# Mutating a nanobody against a Mobiluncus mulieris helix-turn-helix protein

The starting design is a nanobody set against a DNA-binding helix-turn-helix protein from Mobiluncus mulieris.

Target sequence: MSNAIAVRRVRLADMARKPREIRELDKALSAILKAIWIKSGLLQKDLGDEIGVSQDRISTVLRGLSPIGVGEADALCQALGLDLLPVLAAAEWMVYGQPPEGFTRQEQIDVAALFEAAARYRD

Starting nanobody: QVQLQESGGGLVQAGGSLRLSCAASGNIDSIYIIGWYRQAPGKEREFVAAIWRRGSTVYADSVKGRFTISRDNAKNTVYLQMNSLKPEDTAVYYCASNARTYWGQGTQVTVSS

Structure prediction before any mutation:
Amino acid sequence: MSNAIAVRRVRLADMARKPREIRELDKALSAILKAIWIKSGLLQKDLGDEIGVSQDRISTVLRGLSPIGVGEADALCQALGLDLLPVLAAAEWMVYGQPPEGFTRQEQIDVAALFEAAARYRD
Amino acid sequence: QVQLQESGGGLVQAGGSLRLSCAASGNIDSIYIIGWYRQAPGKEREFVAAIWRRGSTVYADSVKGRFTISRDNAKNTVYLQMNSLKPEDTAVYYCASNARTYWGQGTQVTVSS
């Protein structure tokens, strides 16, 4: 087998067979959304119906098993009663350890509450 | 900021009806969802019903078919119509908005057998 073919097969097999990398920001985002969902009392099916996706999709995202696109994240945030920007700010704070700047007083309160709520679920 | 105030609780016989109100004020345009929760003595607070800004509604199984949540946008008020009340519906009822960030003070509902 040529070296080029063997190298491609090994790399392709490694990439194709390994789980897609779940980055720290993805884990933080999922932890925040899960914490809020648990407190909401809403069923995952009801969230799915509100935003037009399956219950299985909601479960996968909240369990941190799949990244979520920006548009879907915005919809899920609103269904949970959240603005997307404070959620993203809390996720960045969880990952990088620095409180956000440039928010209004109320936004800072919202971000801090999200950060604290998610602490239980960030792993 | 958003302020919420519940009203309409009281004492009612089993099988009776009550209508609770949740009046919202402040930054109304920031509200995506309003929900009703209840807490009976010695129990944890539980979800009852919610209404999204888009108008969709959801209910806990224990109240489906008996309770109806609705909204009057002109009054910025959400209602919980509670019919066929049972003693196990006895609780303090709270409304909450936006991921339970804003809460009312609660209104007592007591259902006598």

Every structure and effect described here comes from a computer prediction, not a measurement. Residues are numbered sequentially along each chain, without an antibody numbering scheme.

In CDR1, the nanobody's Y32 lies along target residues Q78, G81, L82 and D83. In CDR2, W52 rests against the target's L42, D46, E50 and A79, R54 and S56 make polar contacts with target E50, and V58 meets target D46. In CDR3, N98, A99 and R100 touch the target's G81, L82 and K39, respectively. Framework residues Y37 and F47 meet the target from S40 to L42.

Each mutant is made from, and compared with, the current lead, meaning the best design so far.

## Y32F and N98D

Y32F removes the hydroxyl that hydrogen-bonds to target D83, and N98D puts a negative charge beside target G81. The mutant ranks better and becomes the current lead. F32 keeps the ring contacts but loses D83, D98 only grazes G81, and the nanobody's R54 settles against target E50. This pair alone cannot show which mutation helps.

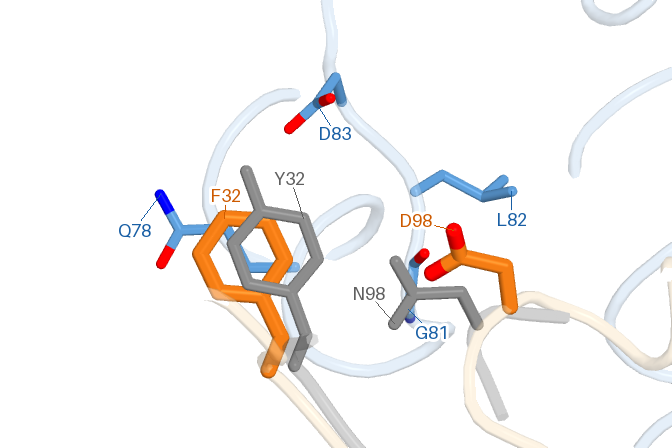
Y32F and N98D near target Q78, G81, L82 and D83, with old side chains gray, new ones orange and target residues blue. The close-ups each come from a single predicted structure, whose polar contacts are dashed; a bond that most other predictions lack is treated as absent in the text.

## F32W and A99S

F32 lies on target Q78, G81 and L82, while A99 now just brushes target I36. Enlarging the ring and adding a hydroxyl at 99 leaves the ranking about level, so the lead stays. W32 trades L82 for a hydrogen bond to D83, S99 meets target K39 and S40, and R100 gains a salt bridge to target D110. Gains and losses may cancel.

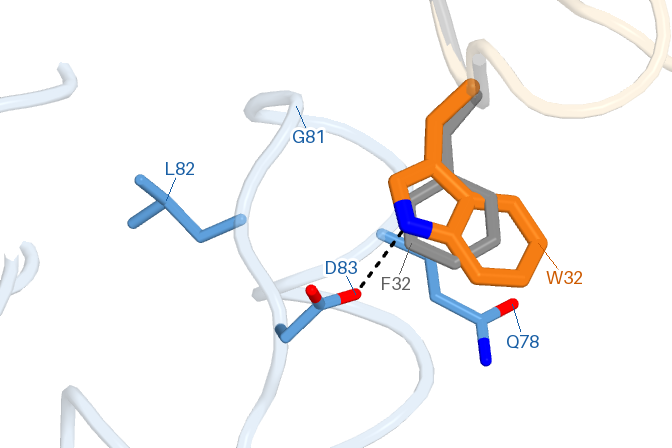
F32W beside target Q78, G81, L82 and D83.

## R54S and D98N

R54 forms a salt bridge with target E50 and hydrogen-bonds to its backbone; D98 is marginal to target G81. The modelled interaction gets much weaker. S54 still hydrogen-bonds to E50, and N98 remains peripheral. Losing the charge pair is a plausible cause, though D98N may contribute.

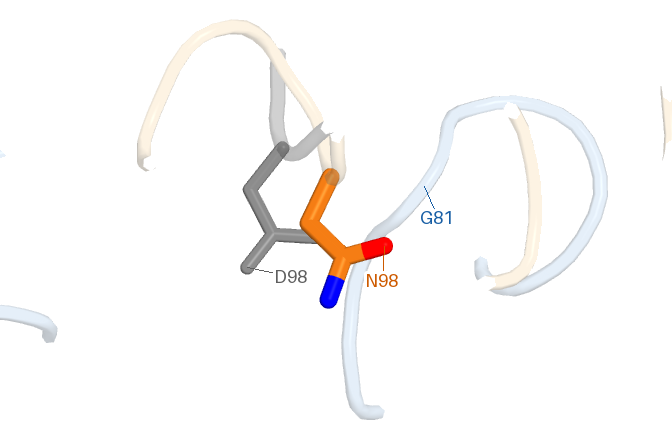
D98N beside target G81.

## F32L

Leucine replaces the ring lying on target Q78, G81 and L82. This mutant is a far poorer predicted binder and cannot be placed reliably on the target. A flat aromatic face probably covers the exposed backbone around glycine better than a branched side chain does.

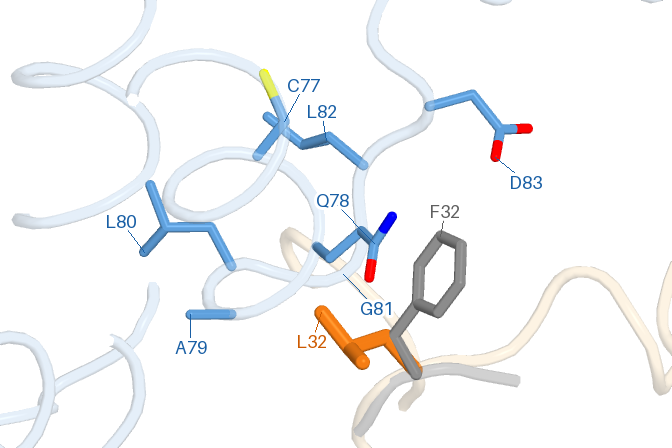
F32L laid onto the earlier pose, near target residues C77 to D83.

## W52Y, S56R and R100V

W52 spans target L42, D46, E50 and A79, S56 hydrogen-bonds to target E50, and R100 skims target I36. Together these mutations are predicted to impair binding severely. No dependable pose emerges. A smaller ring at 52 or crowding at 56 could be responsible, but the effects cannot be separated.

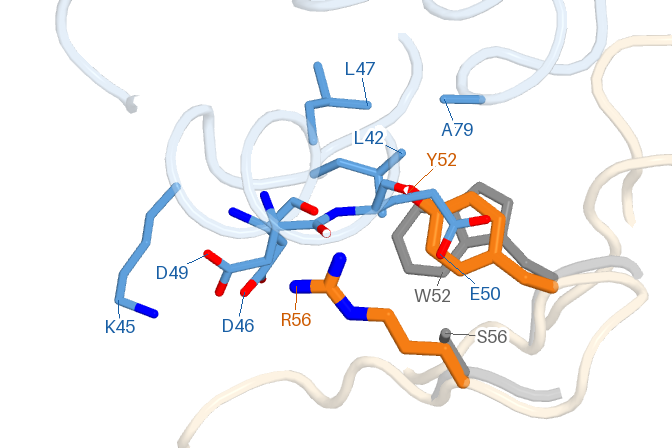
W52Y and S56R laid onto the earlier pose, near target L42, D46, E50 and A79.

## A99F

A large ring replaces the alanine that brushes target I36. The mutant ranks far worse, and its placement is uncertain. With this lead's neighboring residues, CDR3 may be unable to accommodate the ring.

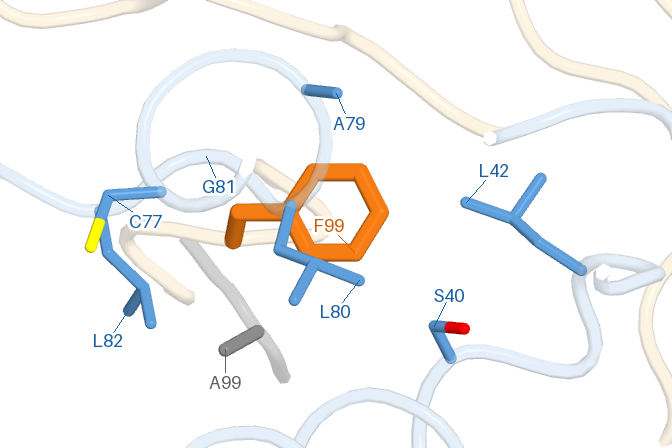
A99F laid onto the earlier pose, near target S40, L42, L80 and L82.

## W52N and R100V

W52 both covers target L42 and hydrogen-bonds to the backbone of target A79, whereas R100 hardly reaches target I36. The modelled interaction weakens sharply, leaving no trustworthy pose. Asparagine cannot supply tryptophan's broad surface, a likely cost, although R100V is again present.

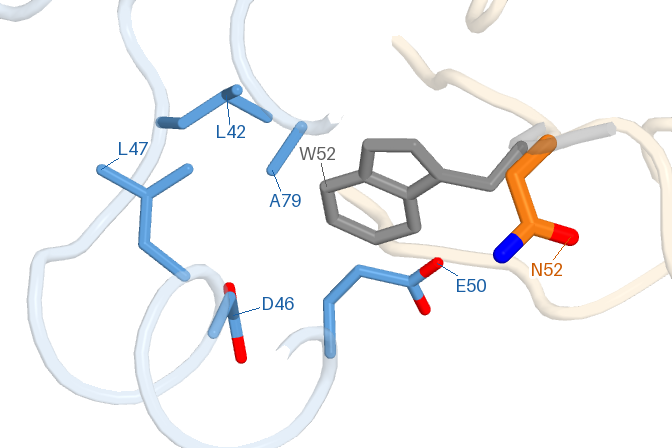
W52N laid onto the earlier pose, near target L42, D46, E50 and A79.

## S97G and A99P

These CDR3 residues lightly touch target G81 and I36, respectively. The mutant is a much poorer predicted binder, with no settled position. Glycine loosens a backbone and proline restricts it, so the loop's shape may suffer.

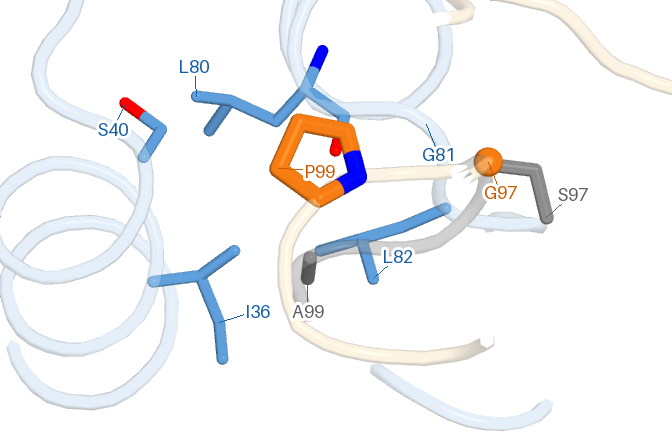
S97G and A99P laid onto the earlier pose, near target I36, S40, L80 and G81.

## I33V

In CDR1, I33 presses against target L42, and valine is one carbon smaller. The mutant ranks far worse. V33 loses L42 and only skims the target from Q78 to G81, while W52 loses target D46. Isoleucine's extra reach seems to support the surrounding fit.

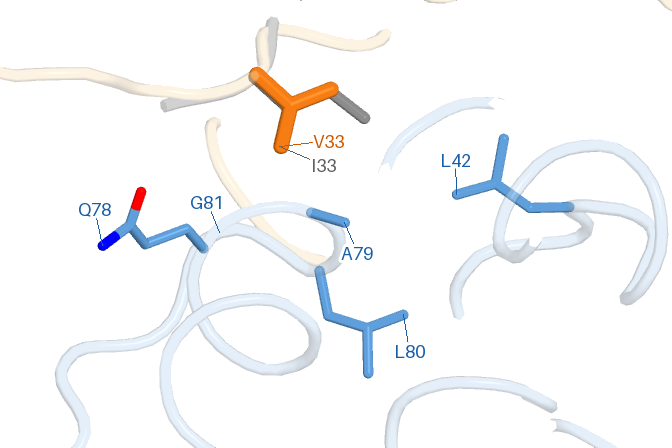
I33V among target L42 and residues Q78 to G81.

## A50V

A50, at the start of CDR2, is just within reach of target L42. Valine here is predicted to impair binding. It does contact L42, but I33 loses that residue and F32 loses target G81 and L82. The added bulk apparently displaces more useful contacts.

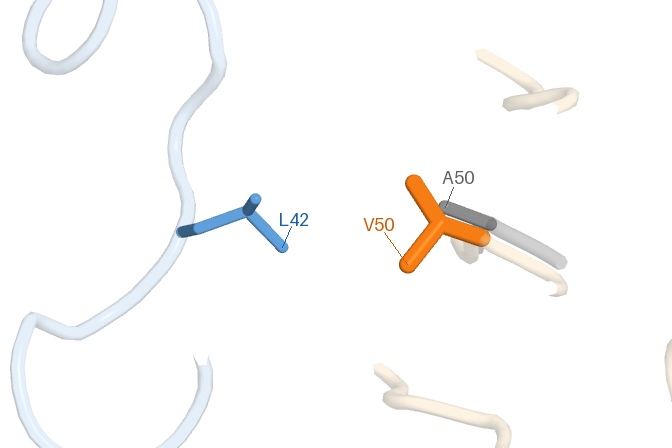
A50V beside target L42.

## V58K and D98N

V58 rests against target D46, and D98 grazes target G81. The mutant ranks much worse and finds no reliable pose. Lysine beside aspartate looks attractive, but a long, flexible chain may fit poorly here; D98N could also matter.

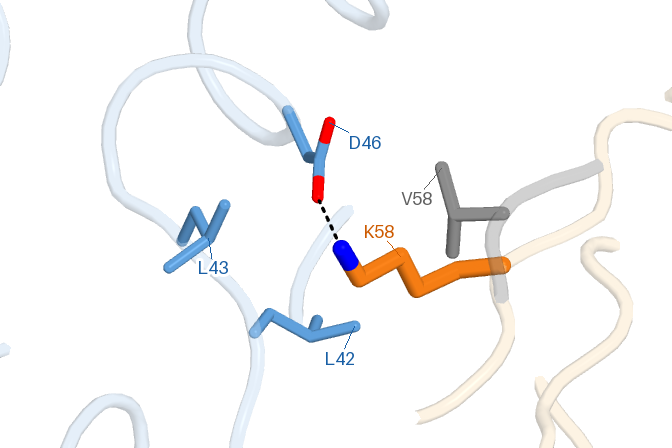
V58K near target L42, L43 and D46.

## S56M and V58T

S56 hydrogen-bonds to target E50, and V58 gives target D46 a nonpolar contact. The modelled interaction becomes far weaker, with the pose unresolved. Methionine cannot reproduce serine's hydrogen bond and threonine makes position 58 more polar, so either could be costly.

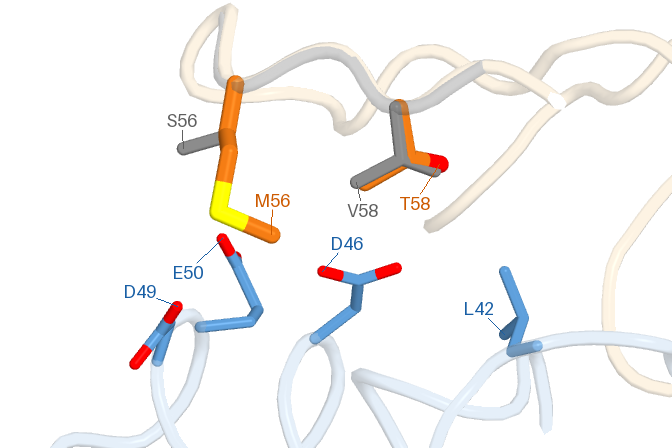
S56M and V58T laid onto the earlier pose, near target L42, D46, D49 and E50.

## F32Y

This mutation returns the hydroxyl to the ring lying on target Q78, G81 and L82. It is predicted to improve binding and gives the new lead. Y32 regains its hydrogen bond to target D83, the likely benefit. The lead now differs from the start only by N98D, which points to that mutation as the source of the first mutant's gain, though its contacts do not explain why.

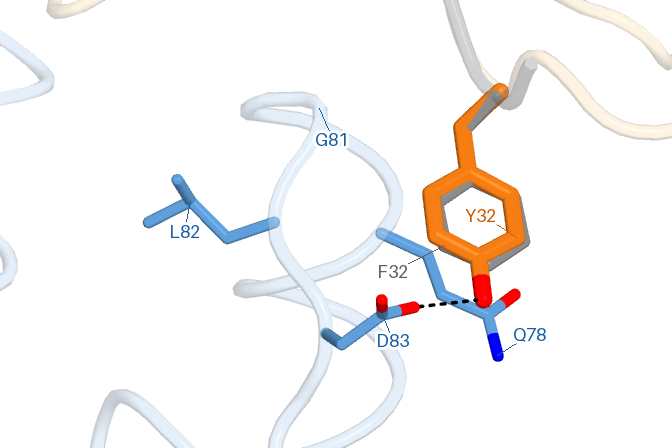
F32Y beside target Q78, G81, L82 and D83.

## Y32L, V58Y and R100G

Y32 anchors to target D83, V58 meets target D46, and in this lead R100 lies against target I36, L82 and L114. The mutant is a far poorer predicted binder that cannot be positioned with confidence. Leucine at 32 was already costly alone, but the other mutations may add to the loss.

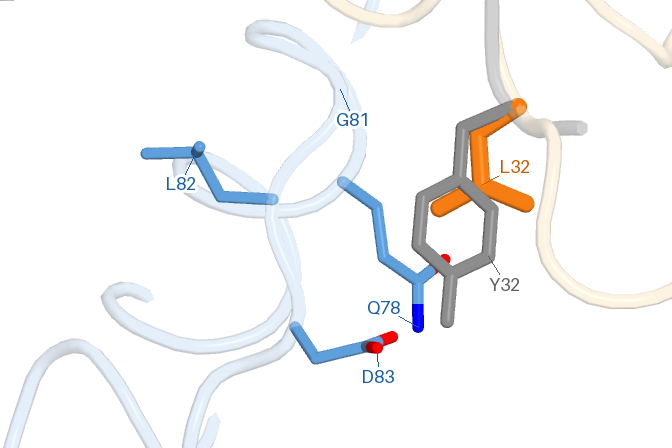
Y32L laid onto the earlier pose, near target Q78, G81, L82 and D83.

## S56W

Tryptophan replaces the small serine that hydrogen-bonds to target E50. The ranking gets much worse, and no convincing pose appears. This acidic edge probably suits a compact polar group better than a bulky ring.

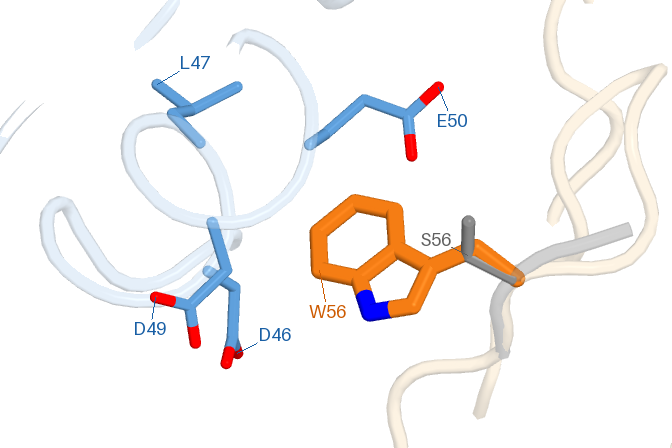
S56W laid onto the earlier pose, near target D46, L47, D49 and E50.

## D98N, A99F and R100L

In the current lead, D98 contacts target G81, A99 meets target K39 and S40, and R100 lies on target I36, L82 and L114. The modelled interaction gets stronger, and all three mutations are carried forward.

N98 makes only light contact. F99 keeps K39 and S40 and adds target L80, while L100 nestles among target I36, K39, A113, L114 and A117. That largely nonpolar patch plausibly suits leucine better than arginine, although no mutation is isolated here. A99F alone ranked far worse in an earlier lead, so its effect seems to depend on the residues at 32, 98 or 100.

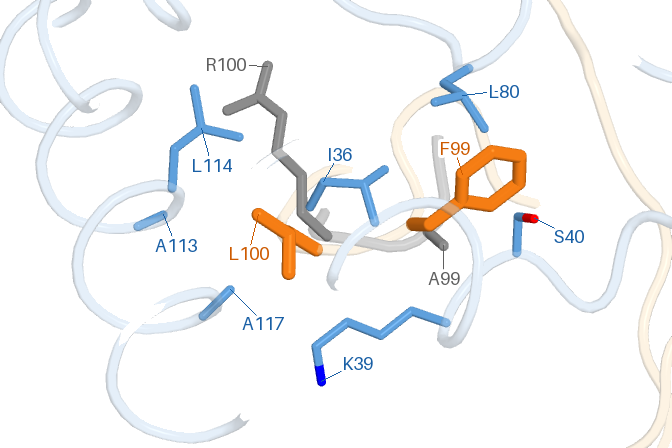
A99F and R100L against target I36, K39, S40, L80, A113, L114 and A117.

## A50M and F99W

Both mutations add bulk: A50 skims target L42, and F99 sits against target K39, S40 and L80. They are predicted to impair binding greatly. M50 reaches L42, and W99 meets target I36 and hydrogen-bonds to the L80 backbone, but loses K39. W52 also loses target D46, suggesting that crowding shifts the interface.

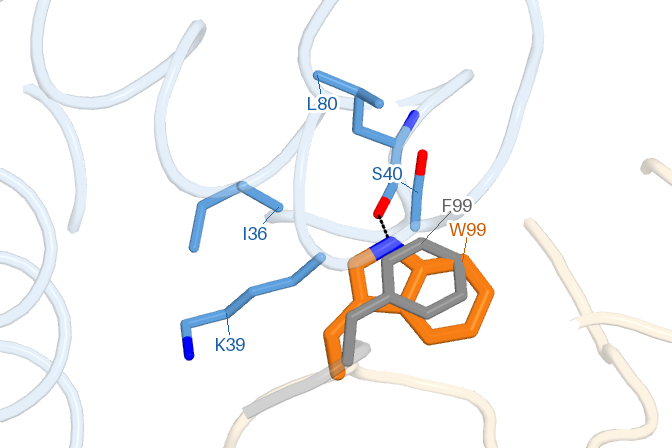
F99W near target I36, K39, S40 and L80.

## S30D

S30 in CDR1 only grazes target D83. Predicted binding is essentially unchanged, and the lead is kept. D30 makes no consistent target contact, so it probably sits too far out for charge repulsion to matter.

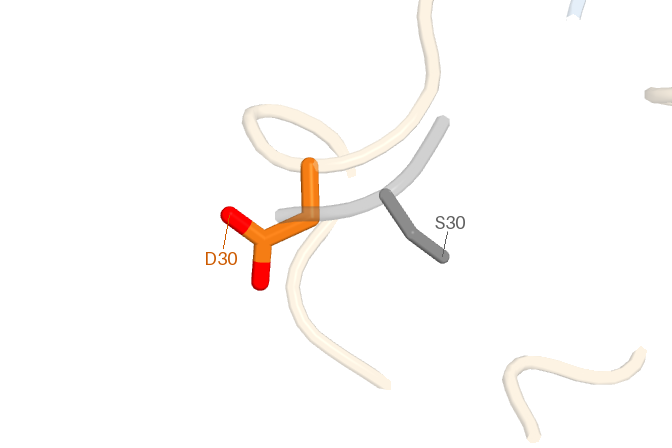
S30D, with the old binder laid onto the new pose and no target residue close enough to draw.

## W52Y, S56N and F99L

W52 spans target L42, D46, E50 and A79, S56 hydrogen-bonds to target E50, and F99 touches target K39, S40 and L80. The mutant ranks far worse. Y52 and N56 preserve the hydrogen bonds, but Y52 loses L42 and D46, and L99 retains only S40. Reduced packing is the likely cause.

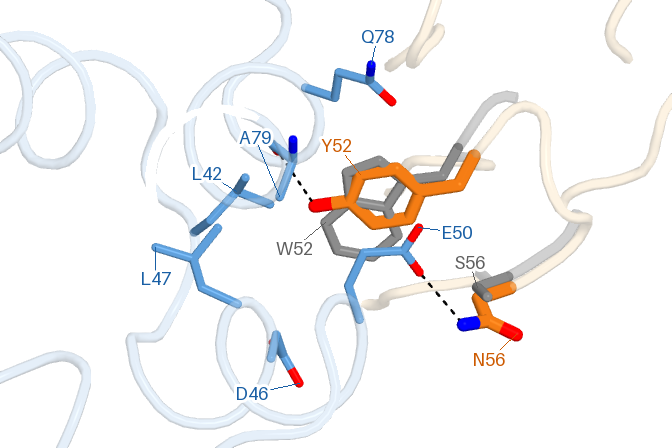
W52Y and S56N near target L42, D46, E50 and A79.

## The final design

The best design overall is the lead produced by D98N, A99F and R100L.

Final nanobody: QVQLQESGGGLVQAGGSLRLSCAASGNIDSIYIIGWYRQAPGKEREFVAAIWRRGSTVYADSVKGRFTISRDNAKNTVYLQMNSLKPEDTAVYYCASNFLTYWGQGTQVTVSS

Because positions 32 and 98 have reverted, it differs from the start only by A99F and R100L. It is a far better predicted binder than the start, with a confidently modelled interface.

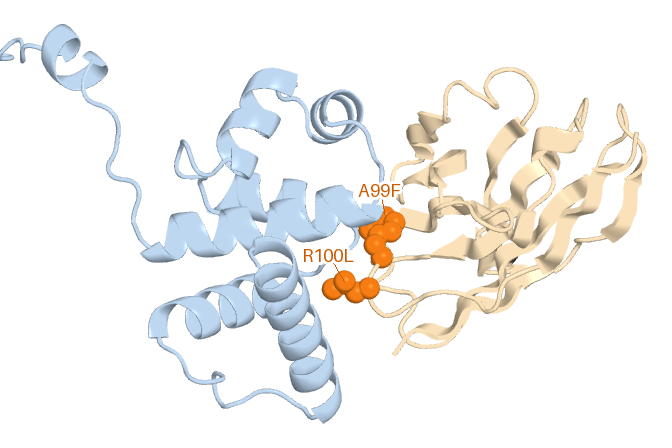
The final complex, with the target pale blue, the nanobody pale orange and side chains that differ from the start as orange spheres.

## What this target wants

The predictions favor an aromatic ring at nanobody position 32, ideally tyrosine, which covers the target from Q78 to L82 and hydrogen-bonds to D83. Around target L42, they favor isoleucine at 33, a small alanine at 50 and the broad ring of W52. Along the target's acidic D46 and E50, they favor retaining positively charged R54, small polar S56 and compact V58, although the evidence for W52, R54 and V58 comes from combined mutations.

In CDR3, they favor F99 and L100 together, alongside N98, covering target K39, S40 and L80 and the nonpolar patch of I36, A113, L114 and A117.

The predictions argue against leucine at 32, shortening I33, adding bulk at 50 or 56, and combining glycine and proline in CDR3. They also caution against judging a mutation by its own new contact, which can come at the expense of its neighbors' fit.